Mutating a minibinder against a Nitratireductor DUF2730 family protein

The target is a DUF2730 family protein from Nitratireductor: MDLQPIVPWLSAAALIISLGTSVSTLLTSGAKQNAKKIADLDESSKGLESRVQELETEMRHMPDKDAVHRLELTLKDMSAEIMKIGTSADQSARTTARVEAYLLEQKKSRA

The starting binder is: DDDSGDDTVDRLIKAKHKGQIKVLKPLLAILEKYEAKLKVDIKILKKLGKAGAKVKKVAEKTAKQNKKAQKGIKKFIKELKAS

This is the structural model for those sequences.
């Protein structure tokens, strides 16, 4: 049994899963716990928005290969944020459907 | 005829839906801001021709992901409001 080659993969996967779990927790948790997490996410998105705006202004006036590359990196960060948001919302919708189906089944069985 | 249990379940479901909508709306707003930036980026990169072509493809793929995520969130909010 050789687990050593997969240990770095498990660490990377755990980081990605942890970020996805944080957004998923937002969608399943109570409002008080979510206020700080929503503020943190809003701050992160404002940071990305500002980086993109700065690069857009730079590229309109003096485009160069470094500015184009920095925009590429920023767009990849934005793509990761979008995927996290979309995946977590989809997972929350599926969980909600399961919980409501269970509760509706309980209502019918009490009749 | 006991409807006190039904009222409690209905209140719990409605409270959960309210909490989910309060999270989903800010997430949708973030995606809408990203969409606006992506449209500007695609226009700028198109003007650069070959120099921007690779990054323009990244921006276009990101915009497609963004539309898919927005559609999913809008559908979910609509479902939560209908119940």
């Amino acid at each position: 049994m050789d687990l050593q080659p997969i240990v770095p993969w498990l660490s990377a996967a755990a980081l990605i899963i942890s970020l996805g779990t944080s957004v998923s927790t937002l969608l399943t948790s109570g409002a008080k716990q979510n206020a700080k997490k929503i503020a943190d996410l809003d701050e992160s998105s404002k940071g990305l928005e500002s980086r993109v705006q700065e690069l857009e202004t730079e590229m309109r006036h003096m485009p160069d290969k470094d500015a184009v590359h920095r925009l590429e990196l920023t767009l990849k960060d934005m793509s990761a944020e979008i995927m996290k948001i979309g995946t977590s919302a989809d997972q929350s919708a599926r969980t909600t459907a399961r919980v409501e189906a269970y509760l509706l089944e309980q209502k019918k069985s009490r009749a | 005829d006991d409807d006190s249990g039904d009222d409690t379940v209905d209140r719990l479901i409605k409270a959960k839906h309210k909490g989910q909508i309060k999270v989903l709306k800010p997430l949708l707003a973030i995606l809408e801001k990203y969409e606006a930036k992506l449209k500007v980026d695609i226009k700028i990169l198109k003007k650069l021709g070959k120099a921007g072509a690779k990054v323009k493809k990244v921006a276009e793929k990101t915009a497609k992901q963004n539309k898919k995520a927005q559609k999913g969130i809008k559908k979910f909010i609509k479902e939560l409001k209908a119940s």

All structures and binding outcomes here are predictions, with no experimental measurements behind them.

After mutating D to E at position 10, D to Y at position 41 and V to W at position 55, the binder is predicted to bind far more loosely. In the parent sequence, meaning the best design so far, D10 forms a salt bridge with target K107, D41 meets target E56 and L71, and V55 rests against target V68 and E72. The variant cannot be placed reliably, so crowding by the two aromatic rings is only a guess.

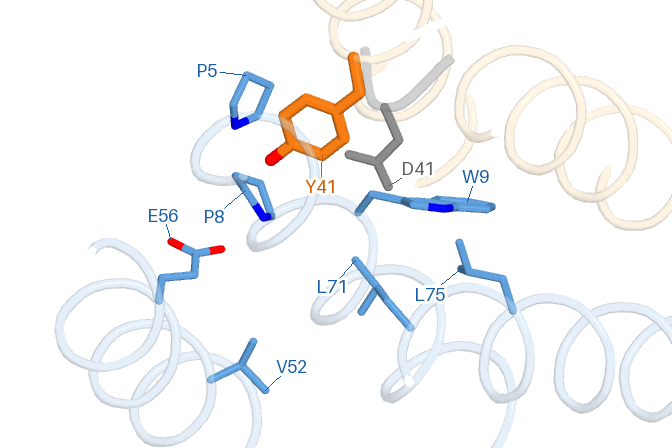
D to Y at position 41 near target E56 and L71, with the old side chain gray, the new one orange and target residues blue. In every panel, a dashed line is a polar contact in that particular model; the text counts only contacts that most of the models share.

The prediction for H to Y at position 17 with L to F at position 31 is a large loss of affinity. H17 normally hydrogen-bonds to target E100, and L31 fits against target I82 and I85. Larger rings might disturb either arrangement, but no dependable complex emerges to show which.

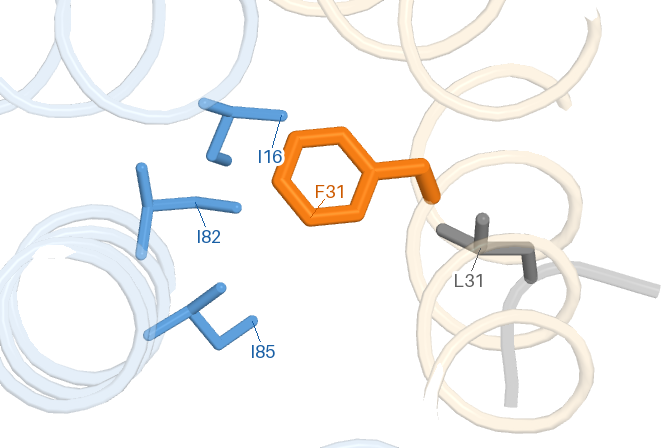
L to F at position 31, beside target I82 and I85.

With Q to A at position 20, I to L at position 44 and L to I at position 48, the binder is expected to outbind the parent sequence. Position 20 gives up hydrogen bonds to target S92 and T96, position 44 keeps target E56 but loses M59 and R60, and position 48 stays on target P63. Those changes don't explain a gain. The helix may sit better overall, since binder V9, L12 and I13 pick up target K107, L103 and L104, respectively. All three mutations carry forward.

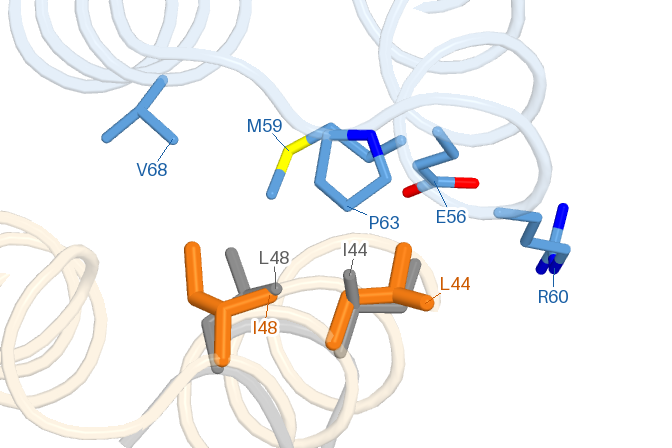
I to L at position 44 and L to I at position 48, with target E56, M59, R60 and P63.

Mutate A to R at position 51 and K to Y at position 54, and predicted binding is enhanced. R51 only grazes target P63 and V68, while Y54 lies against target E72, replacing the lysine's salt bridge. An exposed salt bridge can be worth little in water, so the trade may be cheap, but neither mutation can be credited alone. Both join the parent sequence.

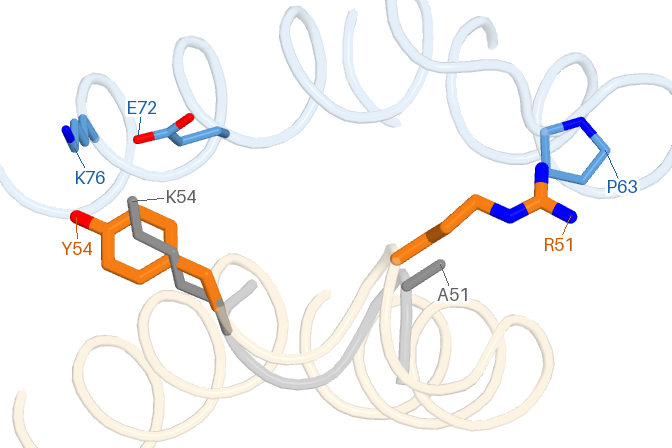
K to Y at position 54 and A to R at position 51, with target P63, E72 and K76.

After V to I at position 9, K to L at position 16 and D to L at position 41, the binder is predicted to bind as before. I9 adds target Q106, and L16 trades target T95 for target L27 and E100. L41 removes a negative charge beside target E56 and reaches target L71. That looks chemically favorable, and the contacts don't explain the lack of a net benefit. The parent sequence stays.

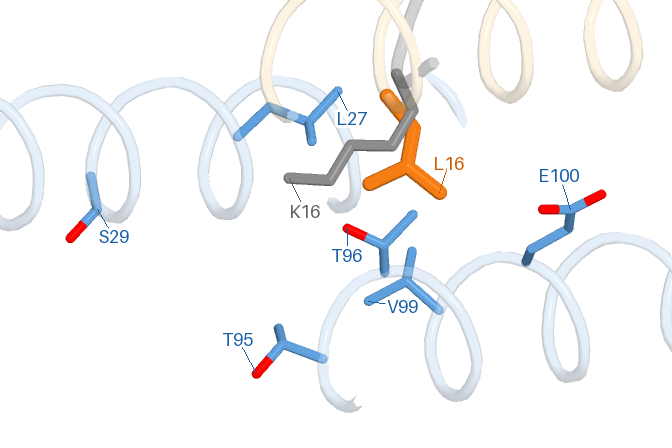
K to L at position 16, among target L27, T95, T96, V99 and E100.

The combination of Y to H at position 34, L to V at position 44 and I to F at position 48 is predicted to cut affinity sharply. Y34 spans a broad target patch of S45, L48, E49, M78, E81 and I82, which a smaller, more polar histidine may cover poorly. Without a trustworthy pose, though, the changes facing target E56 and P63 remain suspects too.

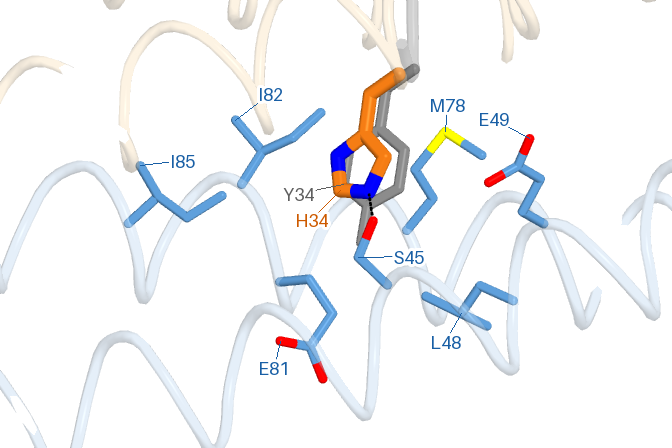
Y to H at position 34, with target L48, M78, E81 and I82.

Carrying K to R at position 37, F to Y at position 76 and L to R at position 80, the binder is expected to underperform the parent sequence. R37 keeps the salt bridge to target E56 but loses the hydrogen bond to Q53. Y76 holds target A93 but not S92, and R80 loses the leucine's faint contact with target T96. These small losses may add up.

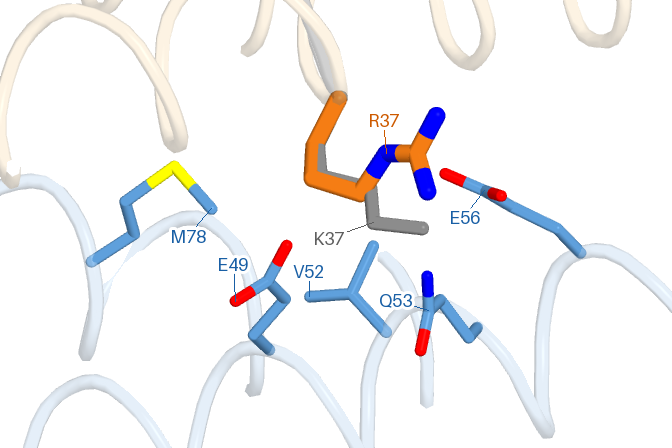
K to R at position 37, facing target E49, V52, Q53 and E56.

Change R to L at position 51, V to I at position 58 and L to I at position 80, and computed binding is preserved. L51 settles against target D64, K65 and V68, I58 reaches target E72, and I80 has no lasting partner. The extra contact may earn little because it mostly puts hydrocarbon beside charged residues. This variant is not kept.

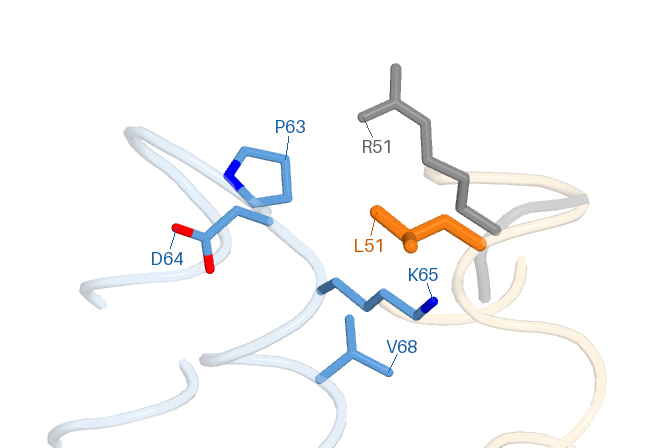
R to L at position 51, near target P63, D64, K65 and V68.

After K to I at position 37, V to P at position 55 and N to V at position 66, the binder is predicted to bind more loosely. I37 touches target E49, V52 and M78 but cannot make the lysine's polar bonds to Q53 and E56. P55 loses target V68, while V66 stays on target I82. Proline may also distort the second helix, which would fit binder Q65 losing its hydrogen bond to the backbone of target S79.

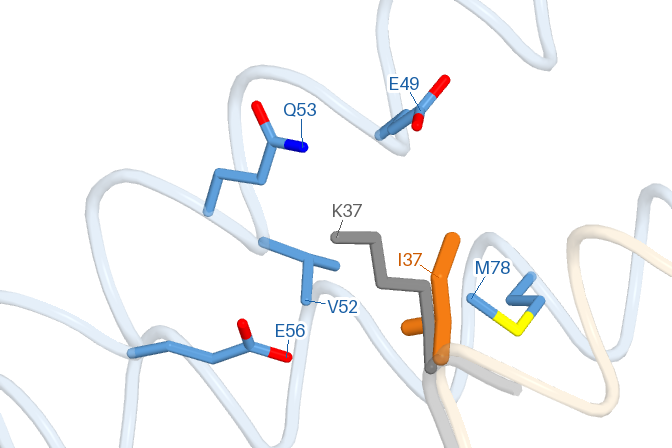
K to I at position 37, with target V52, Q53, E56 and M78.

For L to E at position 44, Y to F at position 54 and N to Q at position 66, the prediction is much lower affinity. The original residues touch target E56, E72 and I82, respectively. Putting a glutamate beside target E56 plausibly causes repulsion, but the variant has no reliable pose to confirm it.

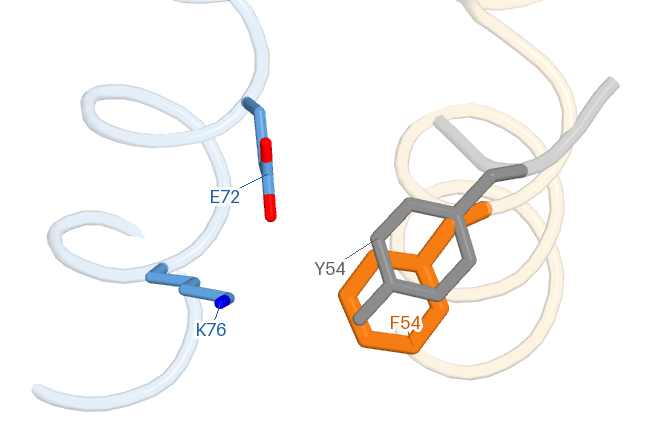
Y to F at position 54 near target E72 and K76, with the variant laid onto the parent sequence's pose.

With K to A at position 16, Y to F at position 34 and V to I at position 58, the binder is expected to outbind the parent sequence. A16 only brushes target T96, where the lysine lay across T95, T96 and V99. F34 loses target E49 but keeps the rest of its patch, and I58 again reaches target E72. Since I58 also appeared in a neutral variant, the benefit may come from shedding the hydroxyl or the long lysine, though neither is tested alone. All three carry forward.

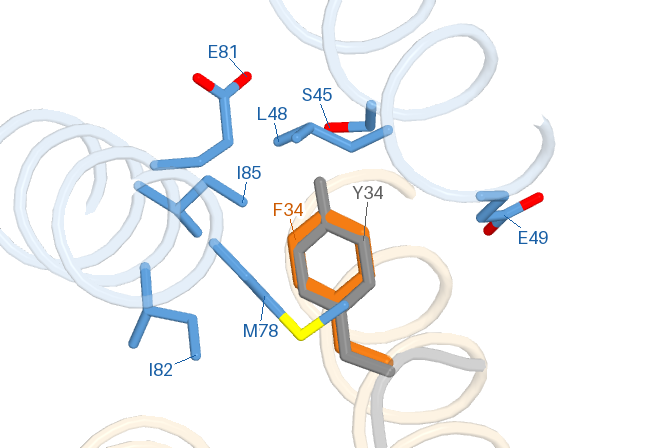
Y to F at position 34, among target S45, L48, E49, M78 and I82.

Mutate V to M at position 9 and P to F at position 26, and modelled binding is diminished. M9 adds target Q106 to L103 and K107, and F26 adds target D42 to I38. Meanwhile binder L12 loses target V23, and binder V23 loses target N34. The bulkier side chains may gain their contacts at their neighbors' expense.

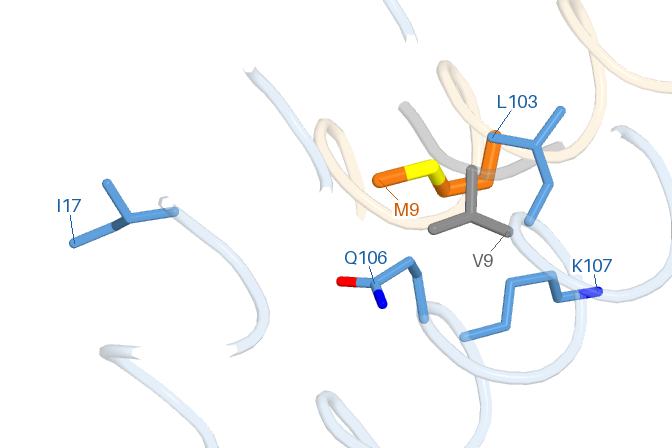
V to M at position 9, beside target L103, Q106 and K107.

After P to A at position 26, L to S at position 31 and Q to R at position 65, the binder is expected to bind far more loosely. A26 hardly reaches target I38, and S31 loses target I82 and only skims I85. R65 retains a hydrogen bond to target S79 but loses the backbone bond and the contact with I82. Uncovering these target isoleucines is a plausible cause.

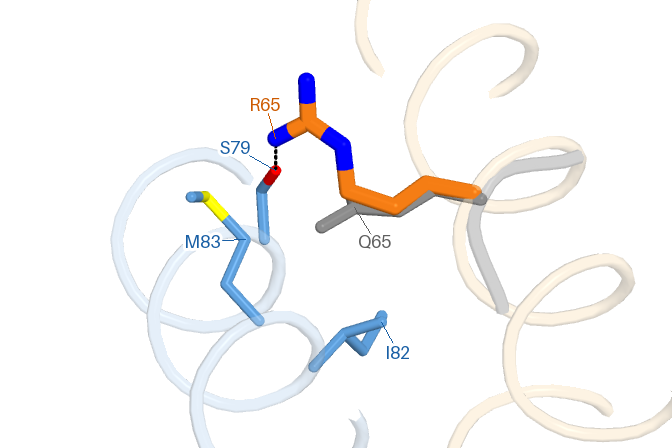
Q to R at position 65, with target S79, I82 and M83.

Together, L to V at position 12, I to P at position 13 and I to L at position 58 are predicted to reduce affinity greatly. In the parent sequence, L12 meets target V23 and L103, I13 covers target E100, L103 and L104, and I58 touches target E72. No convincing complex forms. Proline is the natural suspect, as it lacks the backbone NH that a helix needs for hydrogen bonding.

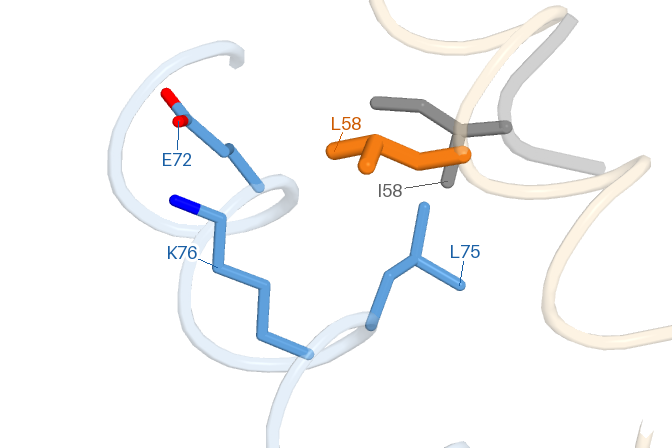
I to L at position 58, near target E72, L75 and K76.

With I to K at position 13, L to M at position 24 and V to N at position 55, the binder is expected to fall far behind the parent sequence. Its placement is again uncertain. I13 and V55 normally cover target L103, L104 and V68 between them, so charged or polar replacements probably fit poorly. Methionine is a milder change for L24, which faces target A89.

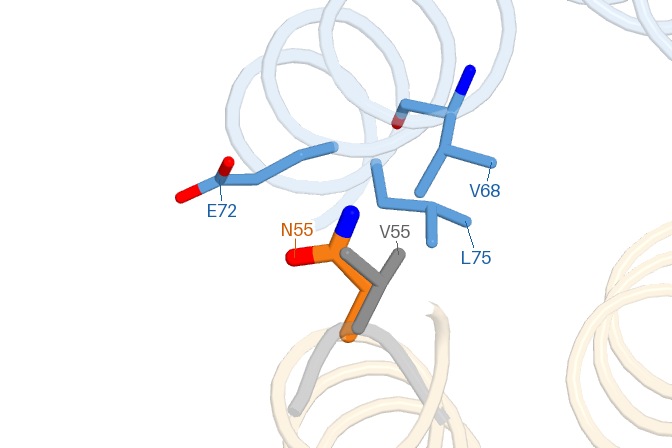
V to N at position 55 near target V68, E72 and L75, with the variant laid onto the parent sequence's pose.

Change L to D at position 27, V to S at position 40 and N to E at position 66, and predicted binding is greatly diminished. Binder L27 spans target I38, I85, S88 and A89, whereas D27 keeps only I85. S40 lets go of target E56, binder K37 loses its hydrogen bond to target Q53, and E66 stays against target I82. Carboxylates are costly to strip of water, which probably makes them poor partners for these isoleucines.

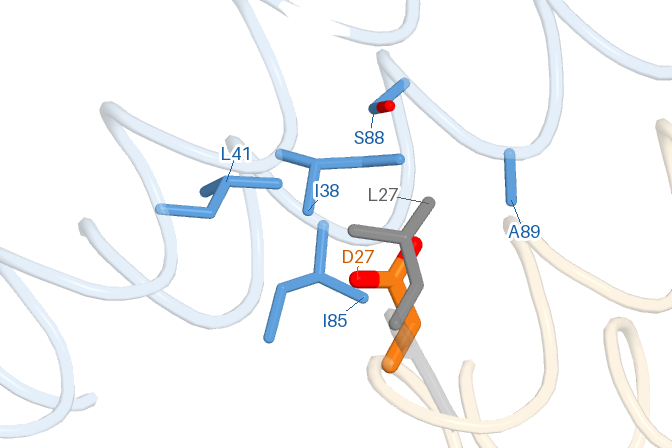
L to D at position 27, among target I38, I85, S88 and A89.

After Y to K at position 54 and K to A at position 68, the binder is expected to bind as before. K54 restores the salt bridge to target E72, and position 68 has no persistent target contact either way. This suggests that lysine and tyrosine serve about equally at position 54. The parent sequence stays.

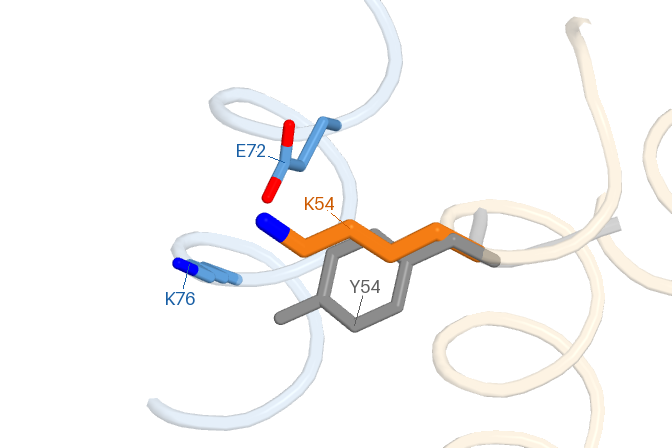
Y to K at position 54, with target E72 and K76.

The best design overall carries A16, A20, F34, L44, I48, R51, Y54 and I58. Its interface is modelled with confidence, and it is predicted to bind far better than the starting binder.

Its sequence is: DDDSGDDTVDRLIKAAHKGAIKVLKPLLAILEKFEAKLKVDIKLLKKIGKRGAYVKKIAEKTAKQNKKAQKGIKKFIKELKAS

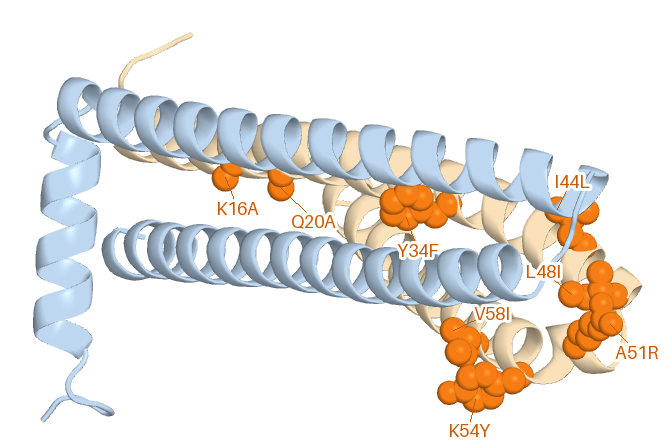
The final complex, with the target pale blue, the binder pale orange and side chains that differ from the start as orange spheres.

For this target, the predictions favor a long nonpolar stripe on the binder's first helix. At its center, L27, L31 and F34 cover target I38, L48, M78, I82 and I85. V9, L12 and I13 hold one end around target L103, and L44 and I48 hold the other near target E56 and P63. Aliphatic side chains suit most of these sites, with a phenyl ring at position 34, and alanine is enough at positions 16 and 20. On the second helix, modest nonpolar residues at positions 55 and 58 fit beside target E72, while position 54 accepts tyrosine or lysine.

The predictions also favor keeping the polar links from binder D10 to target K107, H17 to target E100, K37 to target Q53 and E56, and Q65 to target S79. They disfavor new prolines within the helices, polar or charged residues at positions 13, 27, 31 and 55, and extra bulk where a side chain already fits. Since every variant combines mutations, these patterns are firmer than the verdict on any single residue.